Side-chain recognition between an antibody Fv and a glutaredoxin

The target is a glutaredoxin from Betaproteobacteria.

Target sequence (residues named without a prefix): MTHGTPTSQAATCPAVLTLYGRAWCHLCDDMRAALEPLLAEFGARVDVIDIDADPALEARYNEAVPVLSCDGVELCRYHFDEVRVRAVLSARNNAPASPALP

Starting Fv (heavy chain H: and light chain L:, each numbered sequentially): VH: EVQLVQSGAEVKKPGASVKVSCKASGYSITYSYIHWVRQAPGQGLEWIGGIYAVSGETFYRRKFQGRVTMTADTSTSTVYMELSSLRSEDTAVYYCARVTWPTYGFAYWGQGTLVTVSS VL: DVQVTQSPSSLSASVGDRVTITCRSSESILHSNGRTYLSWYLHKPGKAPQLLIYEVSNRLSGVPDRFSGSGSGTDFTLTISSLQPEDFATYYCQQNSPDSSTFGQGTKVEIK

Predicted starting complex, target first:
Amino acid sequence: MTHGTPTSQAATCPAVLTLYGRAWCHLCDDMRAALEPLLAEFGARVDVIDIDADPALEARYNEAVPVLSCDGVELCRYHFDEVRVRAVLSARNNAPASPALP
Amino acid sequence: EVQLVQSGAEVKKPGASVKVSCKASGYSITYSYIHWVRQAPGQGLEWIGGIYAVSGETFYRRKFQGRVTMTADTSTSTVYMELSSLRSEDTAVYYCARVTWPTYGFAYWGQGTLVTVSS
Amino acid sequence: DVQVTQSPSSLSASVGDRVTITCRSSESILHSNGRTYLSWYLHKPGKAPQLLIYEVSNRLSGVPDRFSGSGSGTDFTLTISSLQPEDFATYYCQQNSPDSSTFGQGTKVEIK
């Protein structure tokens, strides 16, 4: 089986994204707001995580928020990347119903 | 798993001071704003002030300016509020609370500390 | 110095009633980032306050959908569409910012 066509470099994403941020971070609020229309359009959800509620997450991200990821893969940080997020959500909707055996 | 645990009840005389502690477990307070709110008998909730733990920057309601001191010890995940020159009208339950994202509301509250000021 | 005033101070209602509580700020509480940090709390004696609604209209996870918030500018409303026995309590609105916070004086909802 060949896939001959170029594929998006964005990973196929489950229906749930993860957005890391903290309070009084304007970029975090901006990214959350920018993401909301795409969630509605693609029927996706986001887990919004306050990194200061988890010492391990605080240590990992420190001051480097917001971060939007899917299945452990970072999609963007600081500023929303609509093109990449849309591509990942679109690929999810087109994913095969079951995986092929190798 | 996220908890704010406050020190126990206090009985004080007018003119004394009280220092209430608020210890966080299950998260770090380093980049957190911790607020203090009280409720006197028969009264509503009254915001006292807050502290940004990592910097130690404080902000107090004008009414309490000069009588309240808030400090933070990030190594023990504990915030303190000291209220001096106590009066009978300072009798109240004192709560610590934490702002969370994305709510910006006070989603986590301590259990409250009753401070009774009586002669 | 933002003042936040609730109306009414108290009300009597029956289970199943629609309850409306209003909150008015003395000035616009629109933050420079375009957001309005207006929250609603439920408070029962002997317990810490419980956050219900944040940013005017968003229910906190686990809050029943009979609670709704609305408003803009200086005028905000909490509505309980069908009052339940556990909803008899005192309700507070709150504006919040990085360096200050103001609670309304409270609205006690009592059984009729």

Every structure and effect described here is a computed prediction, and none has been confirmed by experiment.

The first mutant carries L:N96E in CDR-L3, where the original asparagine only grazes target W24. Its predicted interface is likely better than that of the starting Fv. The glutamate packs against W24, which suggests that its extra methylene helps it reach the indole ring. This mutant becomes the parent sequence, the best design so far and the one on which further substitutions are made.

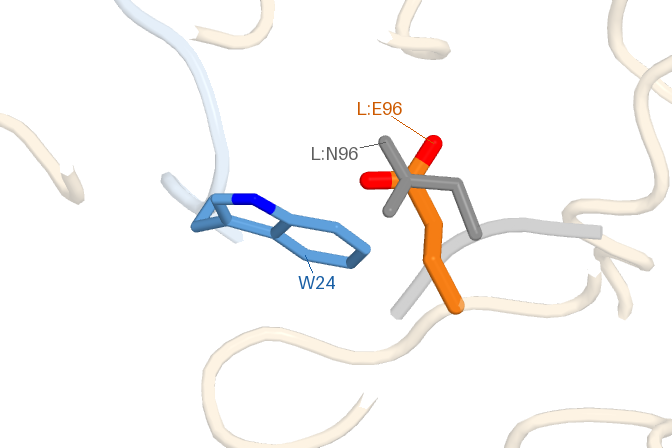
L:N96E beside target W24, with the old side chain in gray, the new one in orange and the target in blue. Each close-up shows one of several predicted models, with close polar atoms joined by dashes; the discussion ignores those that don't recur across predictions.

H:G26V gives a branched side chain to a CDR-H1 glycine that lies just within reach of target A53. With it in place, the modelled binder appears to underperform the parent sequence, and glycine is kept. The valine merely brushes A53 and P55. These contacts do not explain the loss, though the loop may need the backbone freedom of glycine.

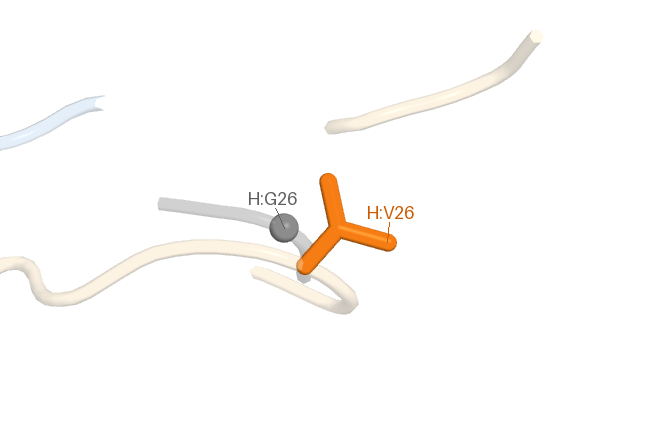
The site of H:G26V, with no target residue near enough to be drawn.

H:W101F alters a CDR-H3 tryptophan that packs against target L19, Y20, G21, R22, A23, C28, V48, I49 and D50. It also hydrogen-bonds to D29 and, through its backbone, to D50. Following the substitution, predicted binding is greatly reduced, and the parent sequence stands. The mutant cannot be placed reliably on the target, so its contacts are unknown. Phenylalanine is smaller and lacks the indole NH, and either difference could matter.

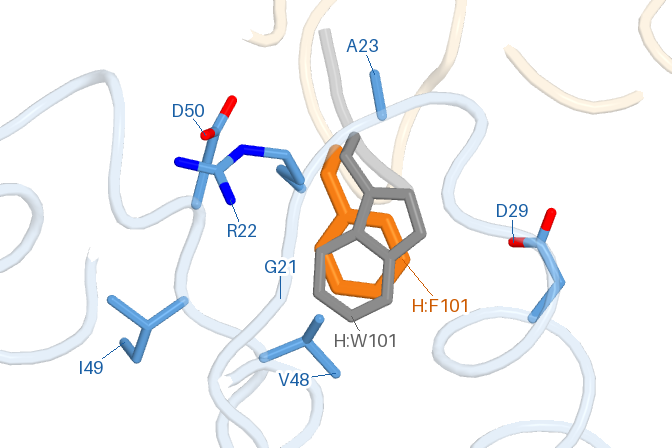
H:W101F among target G21, R22, A23, D29, V48, I49 and D50.

H:Y27K replaces a CDR-H1 tyrosine that rests against target D52 in the parent sequence. The modelling suggests that this loosens binding severely, so tyrosine stays. No dependable arrangement of the complex emerges. Although lysine could in principle complement the aspartate, the aromatic ring may be needed to support the shape of the loop.

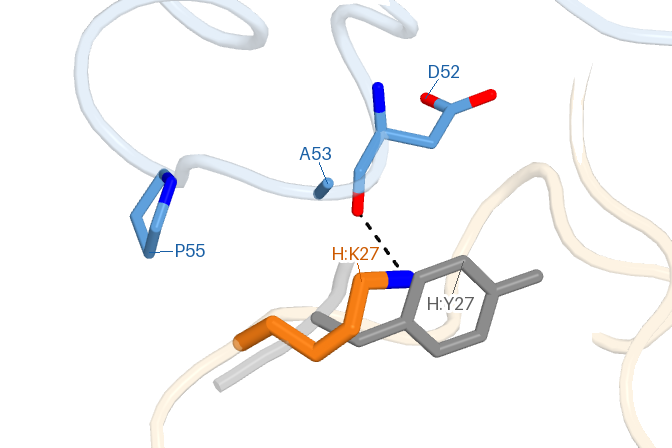
H:Y27K near target D52, A53 and P55.

H:W101L puts an aliphatic side chain in place of the CDR-H3 tryptophan, which lies across the target strands bearing L19 to G21 and V48 to D50. If this substitution is made, the binder is expected to bind far worse, and it is not adopted. The binding geometry is again uncertain. Hydrophobicity alone seems a poor replacement for a broad, flat ring that can also donate a hydrogen bond.

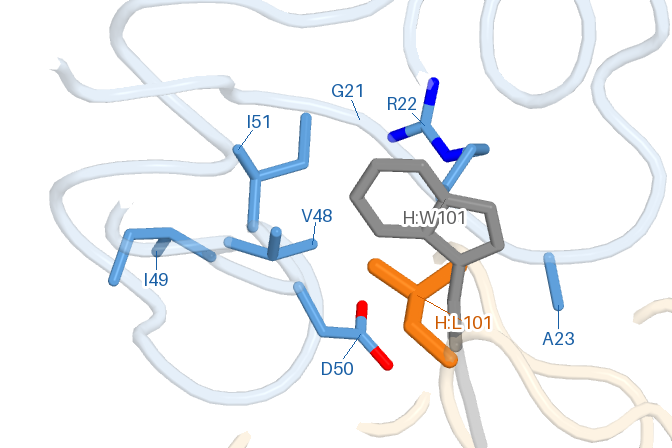
H:W101L laid onto the pose of the parent sequence, with target G21, R22, A23, V48, I49, D50 and I51.

L:R35Y changes a CDR-L1 arginine that hydrogen-bonds to the backbone of target D29 but sits close to the like charge of R32. The predicted interface is likely better than that of the parent sequence. Tyrosine lies along the target helix against D29, R32 and A33, and hydrogen-bonds to the A33 backbone. Elsewhere, L:Y37 gains a hydrogen bond to D29, while H:R98 loses a salt bridge with D50. Relief of repulsion and added packing probably both contribute, and the substitution is carried forward.

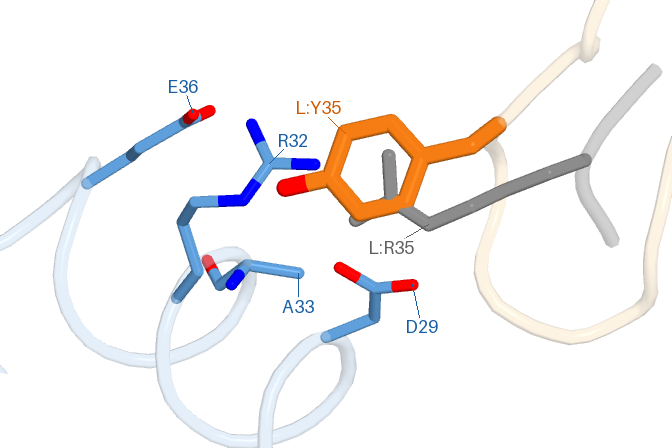
L:R35Y alongside target D29, R32, A33 and E36.

L:E55W introduces a large aromatic group in CDR-L2, where the glutamate makes only marginal contact with target R32. With it in place, the binder is predicted to fall short of the parent sequence, which is retained. Tryptophan engages R32 no more closely, and L:Y35 loses its packing against R32 and A33 and its bond to the A33 backbone, although the salt bridge between H:R98 and D50 returns. The substitution plausibly unsettles the neighboring tyrosine while removing a charge that complements R32.

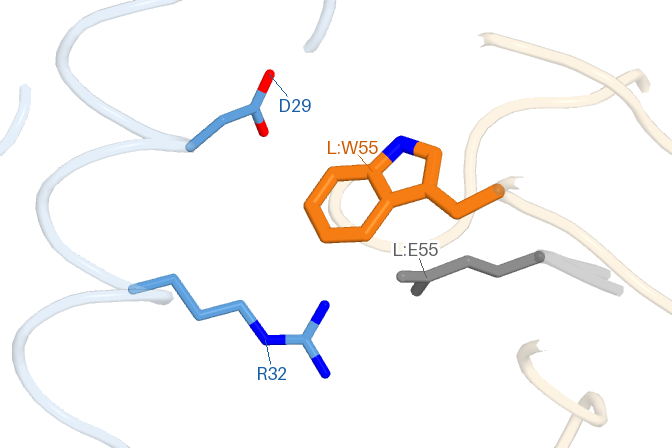
L:E55W with target D29 and R32.

H:W101L is now made in the parent sequence containing L:Y35, where the tryptophan has the same broad packing and the same bonds to target D29 and D50. Following the change, computed binding is again sharply reduced, and the mutant is set aside. It yields no trustworthy pose. The added contacts on the helix apparently cannot make up for the missing indole.

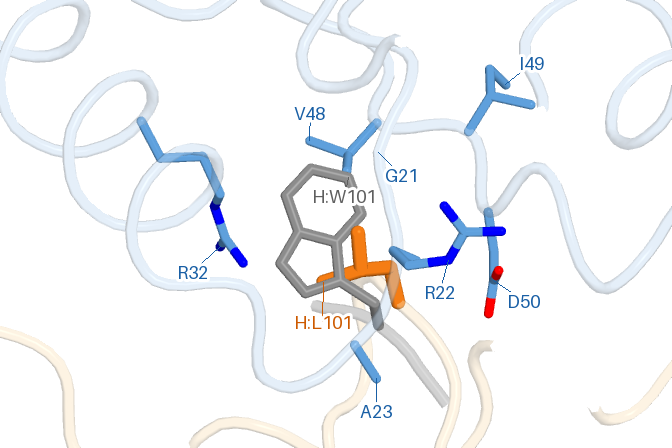
H:W101L amid target G21, R22, A23, R32, V48, I49 and D50.

H:Y104V shortens a CDR-H3 residue that packs against target A23, W24 and D29 and hydrogen-bonds to both D29 and the W24 backbone. The modelled complex suggests that this loosens binding, so the parent sequence is unchanged. Valine keeps only the packing against W24. Its side chain has no polar group, and the lost hydrogen bonds are a likely cause.

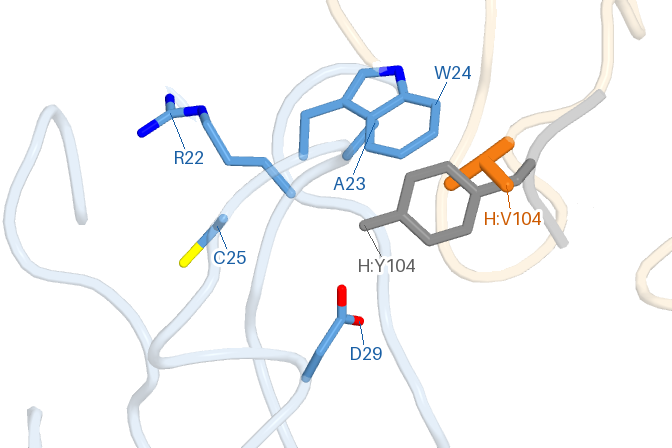
H:Y104V beside target R22, A23, W24, C25 and D29.

L:Y35Q exchanges the CDR-L1 tyrosine, which covers target D29, R32 and A33 and bonds to the A33 backbone, for a flexible amide. If it is made, the binder is expected to bind less well, and tyrosine remains. Glutamine touches only D29. Since both residues are neutral, the value of tyrosine probably goes beyond removing a positive charge and includes its reach along the helix.

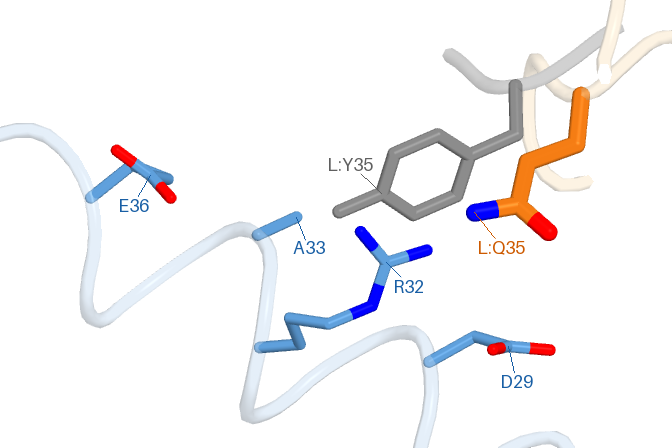
L:Y35Q alongside target D29, R32, A33 and E36.

H:Y104E places an acid where the CDR-H3 tyrosine contacts target A23 and bonds to D29 and the W24 backbone. The computed interface is likely worse than that of the parent sequence, and the substitution is dropped. Glutamate preserves the packing against A23 and W24 and the bond to the W24 backbone, but brings a like charge close to D29. H:R98 gains a bond to the D52 backbone and H:V99 meets A23, while H:S28 loses contacts with D52 and E58, and L:Y35 with D29. Trading a hydrogen bond to D29 for repulsion is the simplest explanation.

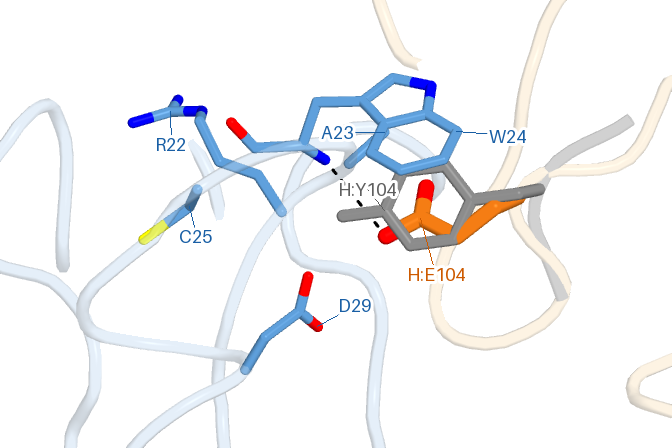
H:Y104E with target R22, A23, W24, C25 and D29.

H:Y104N replaces the same tyrosine, seated against target A23, W24 and D29, with a small neutral amide. With it in place, the modelled binder appears to outbind the parent sequence. Asparagine packs against W24, keeps the bonds to D29 and the W24 backbone, and adds one from its own backbone to W24. H:V99 now contacts A23, H:R98 bonds to the D52 backbone, and H:S28 exchanges its backbone bond with D52 and its packing against E58 for a hydrogen bond to E58. The H:V99 and H:R98 contacts also arise with glutamate, so the advantage more likely lies in compact, uncharged hydrogen bonding. H:Y104N joins the parent sequence.

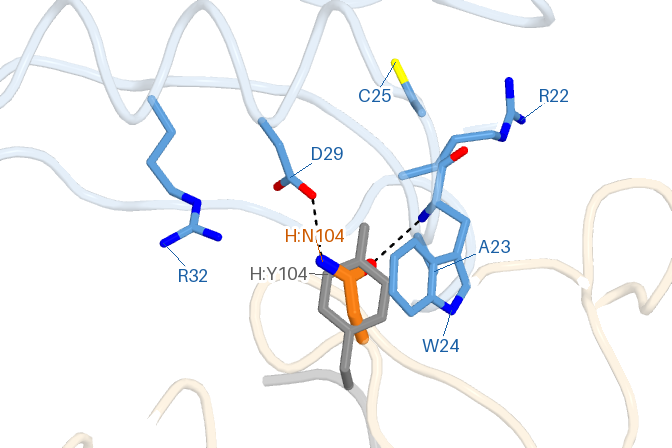
H:Y104N beside target R22, A23, W24, C25, D29 and R32.

H:W101F is repeated in this new background, where the tryptophan still spans the target strands and bonds to D29 and D50. Following the substitution, predicted binding is reduced, and tryptophan is kept. This time the phenylalanine can be placed. It packs against L19, G21, R22, C28, V48 and D50 and retains the backbone bond to D50, but misses Y20, A23, I49 and the bond to D29. H:S28 also loses its bond to E58. The smaller ring seems to do only part of the work of the indole.

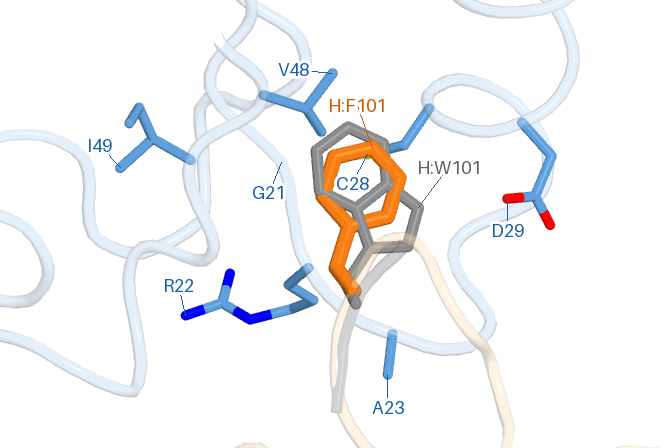
H:W101F among target G21, R22, A23, C28, D29, V48 and I49.

L:Y37W enlarges a CDR-L1 residue that leans on target W24 and hydrogen-bonds to D29. The modelled complex suggests that binding is essentially unchanged, and the parent sequence stays as it is. Tryptophan packs against both residues without the hydrogen bond. L:Y35 gives up R32 and its bond to the A33 backbone for bonds to the backbones of D29 and D30, H:W101 gains contact with R32, and L:E55 loses a salt bridge to R32. The gains and losses may roughly cancel.

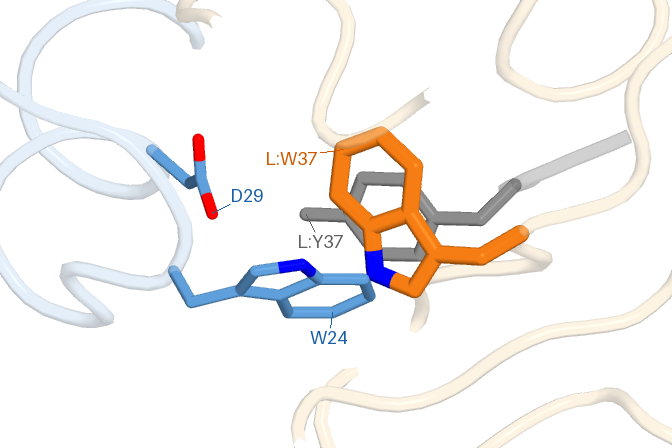
L:Y37W next to target W24 and D29.

H:N104R puts a long cation in place of the CDR-H3 asparagine that bonds to target W24 and D29. If it is made, the binder is expected to bind much worse, so asparagine is retained. Arginine forms a salt bridge with D29 but abandons every contact this position has with W24. L:Y37 also comes away from W24, L:Y35 stops packing against D29, and H:S28 loses its bond to E58. Arginine is probably too long to fit without disturbing its neighbors, despite its complementary charge.

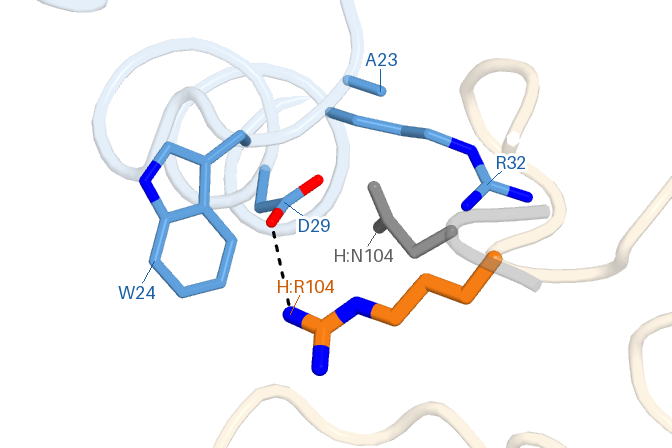
H:N104R with target A23, W24, D29 and R32.

L:E55Q neutralizes the CDR-L2 glutamate, which in the current parent sequence forms a salt bridge with target R32 while lying near the like charge of D29. The predicted interface is likely worse than that of the parent sequence, and glutamate stays. Glutamine holds R32 by a hydrogen bond alone. L:Y35 gains bonds to the D29 and D30 backbones, but H:Y31 loses its packing against E63, H:V99 its contact with A23, and H:N104 its backbone bond to W24. The attraction to R32 appears to outweigh any repulsion from D29.

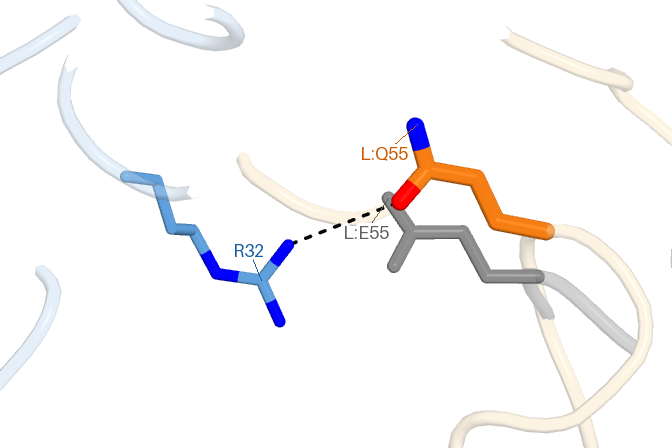
L:E55Q beside target R32.

The best design overall is L:N96E + L:R35Y + H:Y104N. Its interface is modelled with confidence, and it is predicted to bind far better than the starting Fv.

Final sequence: VH: EVQLVQSGAEVKKPGASVKVSCKASGYSITYSYIHWVRQAPGQGLEWIGGIYAVSGETFYRRKFQGRVTMTADTSTSTVYMELSSLRSEDTAVYYCARVTWPTNGFAYWGQGTLVTVSS VL: DVQVTQSPSSLSASVGDRVTITCRSSESILHSNGYTYLSWYLHKPGKAPQLLIYEVSNRLSGVPDRFSGSGSGTDFTLTISSLQPEDFATYYCQQESPDSSTFGQGTKVEIK

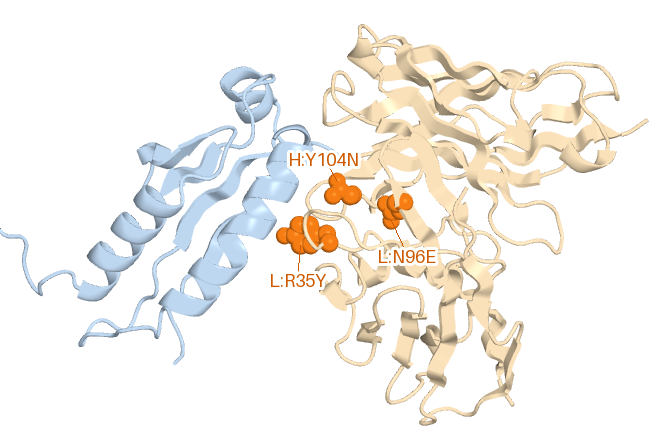
The whole final complex, with the target in pale blue, the binder in pale orange and the side chains that differ from the start as orange spheres.

Against this glutaredoxin, the predictions favor a binder anchored by H:W101, whose indole covers the strands around target G21 and V48 and bonds to D29. Target W24 is best surrounded by packing partners, here H:Y33, L:Y37, L:E96 and L:P98, with tryptophan an acceptable alternative to L:Y37. Between W24 and D29, the preference is for the small, neutral amide of H:N104. The helix bearing R32 and A33 suits the polar aromatic L:Y35 and the acidic L:E55. H:S28 and H:Y31 add hydrogen bonds in the region of E58, N62 and E63, although no mutant tests them.

The predictions weigh most heavily against shrinking H:W101, replacing H:Y27 with lysine and replacing H:N104 with arginine. They also disfavor valine or glutamate in place of H:N104, arginine or glutamine in place of L:Y35, loss of the charge on L:E55, and valine in place of H:G26. Complementary charge appears to help only where it leaves the surrounding packing and hydrogen bonds intact.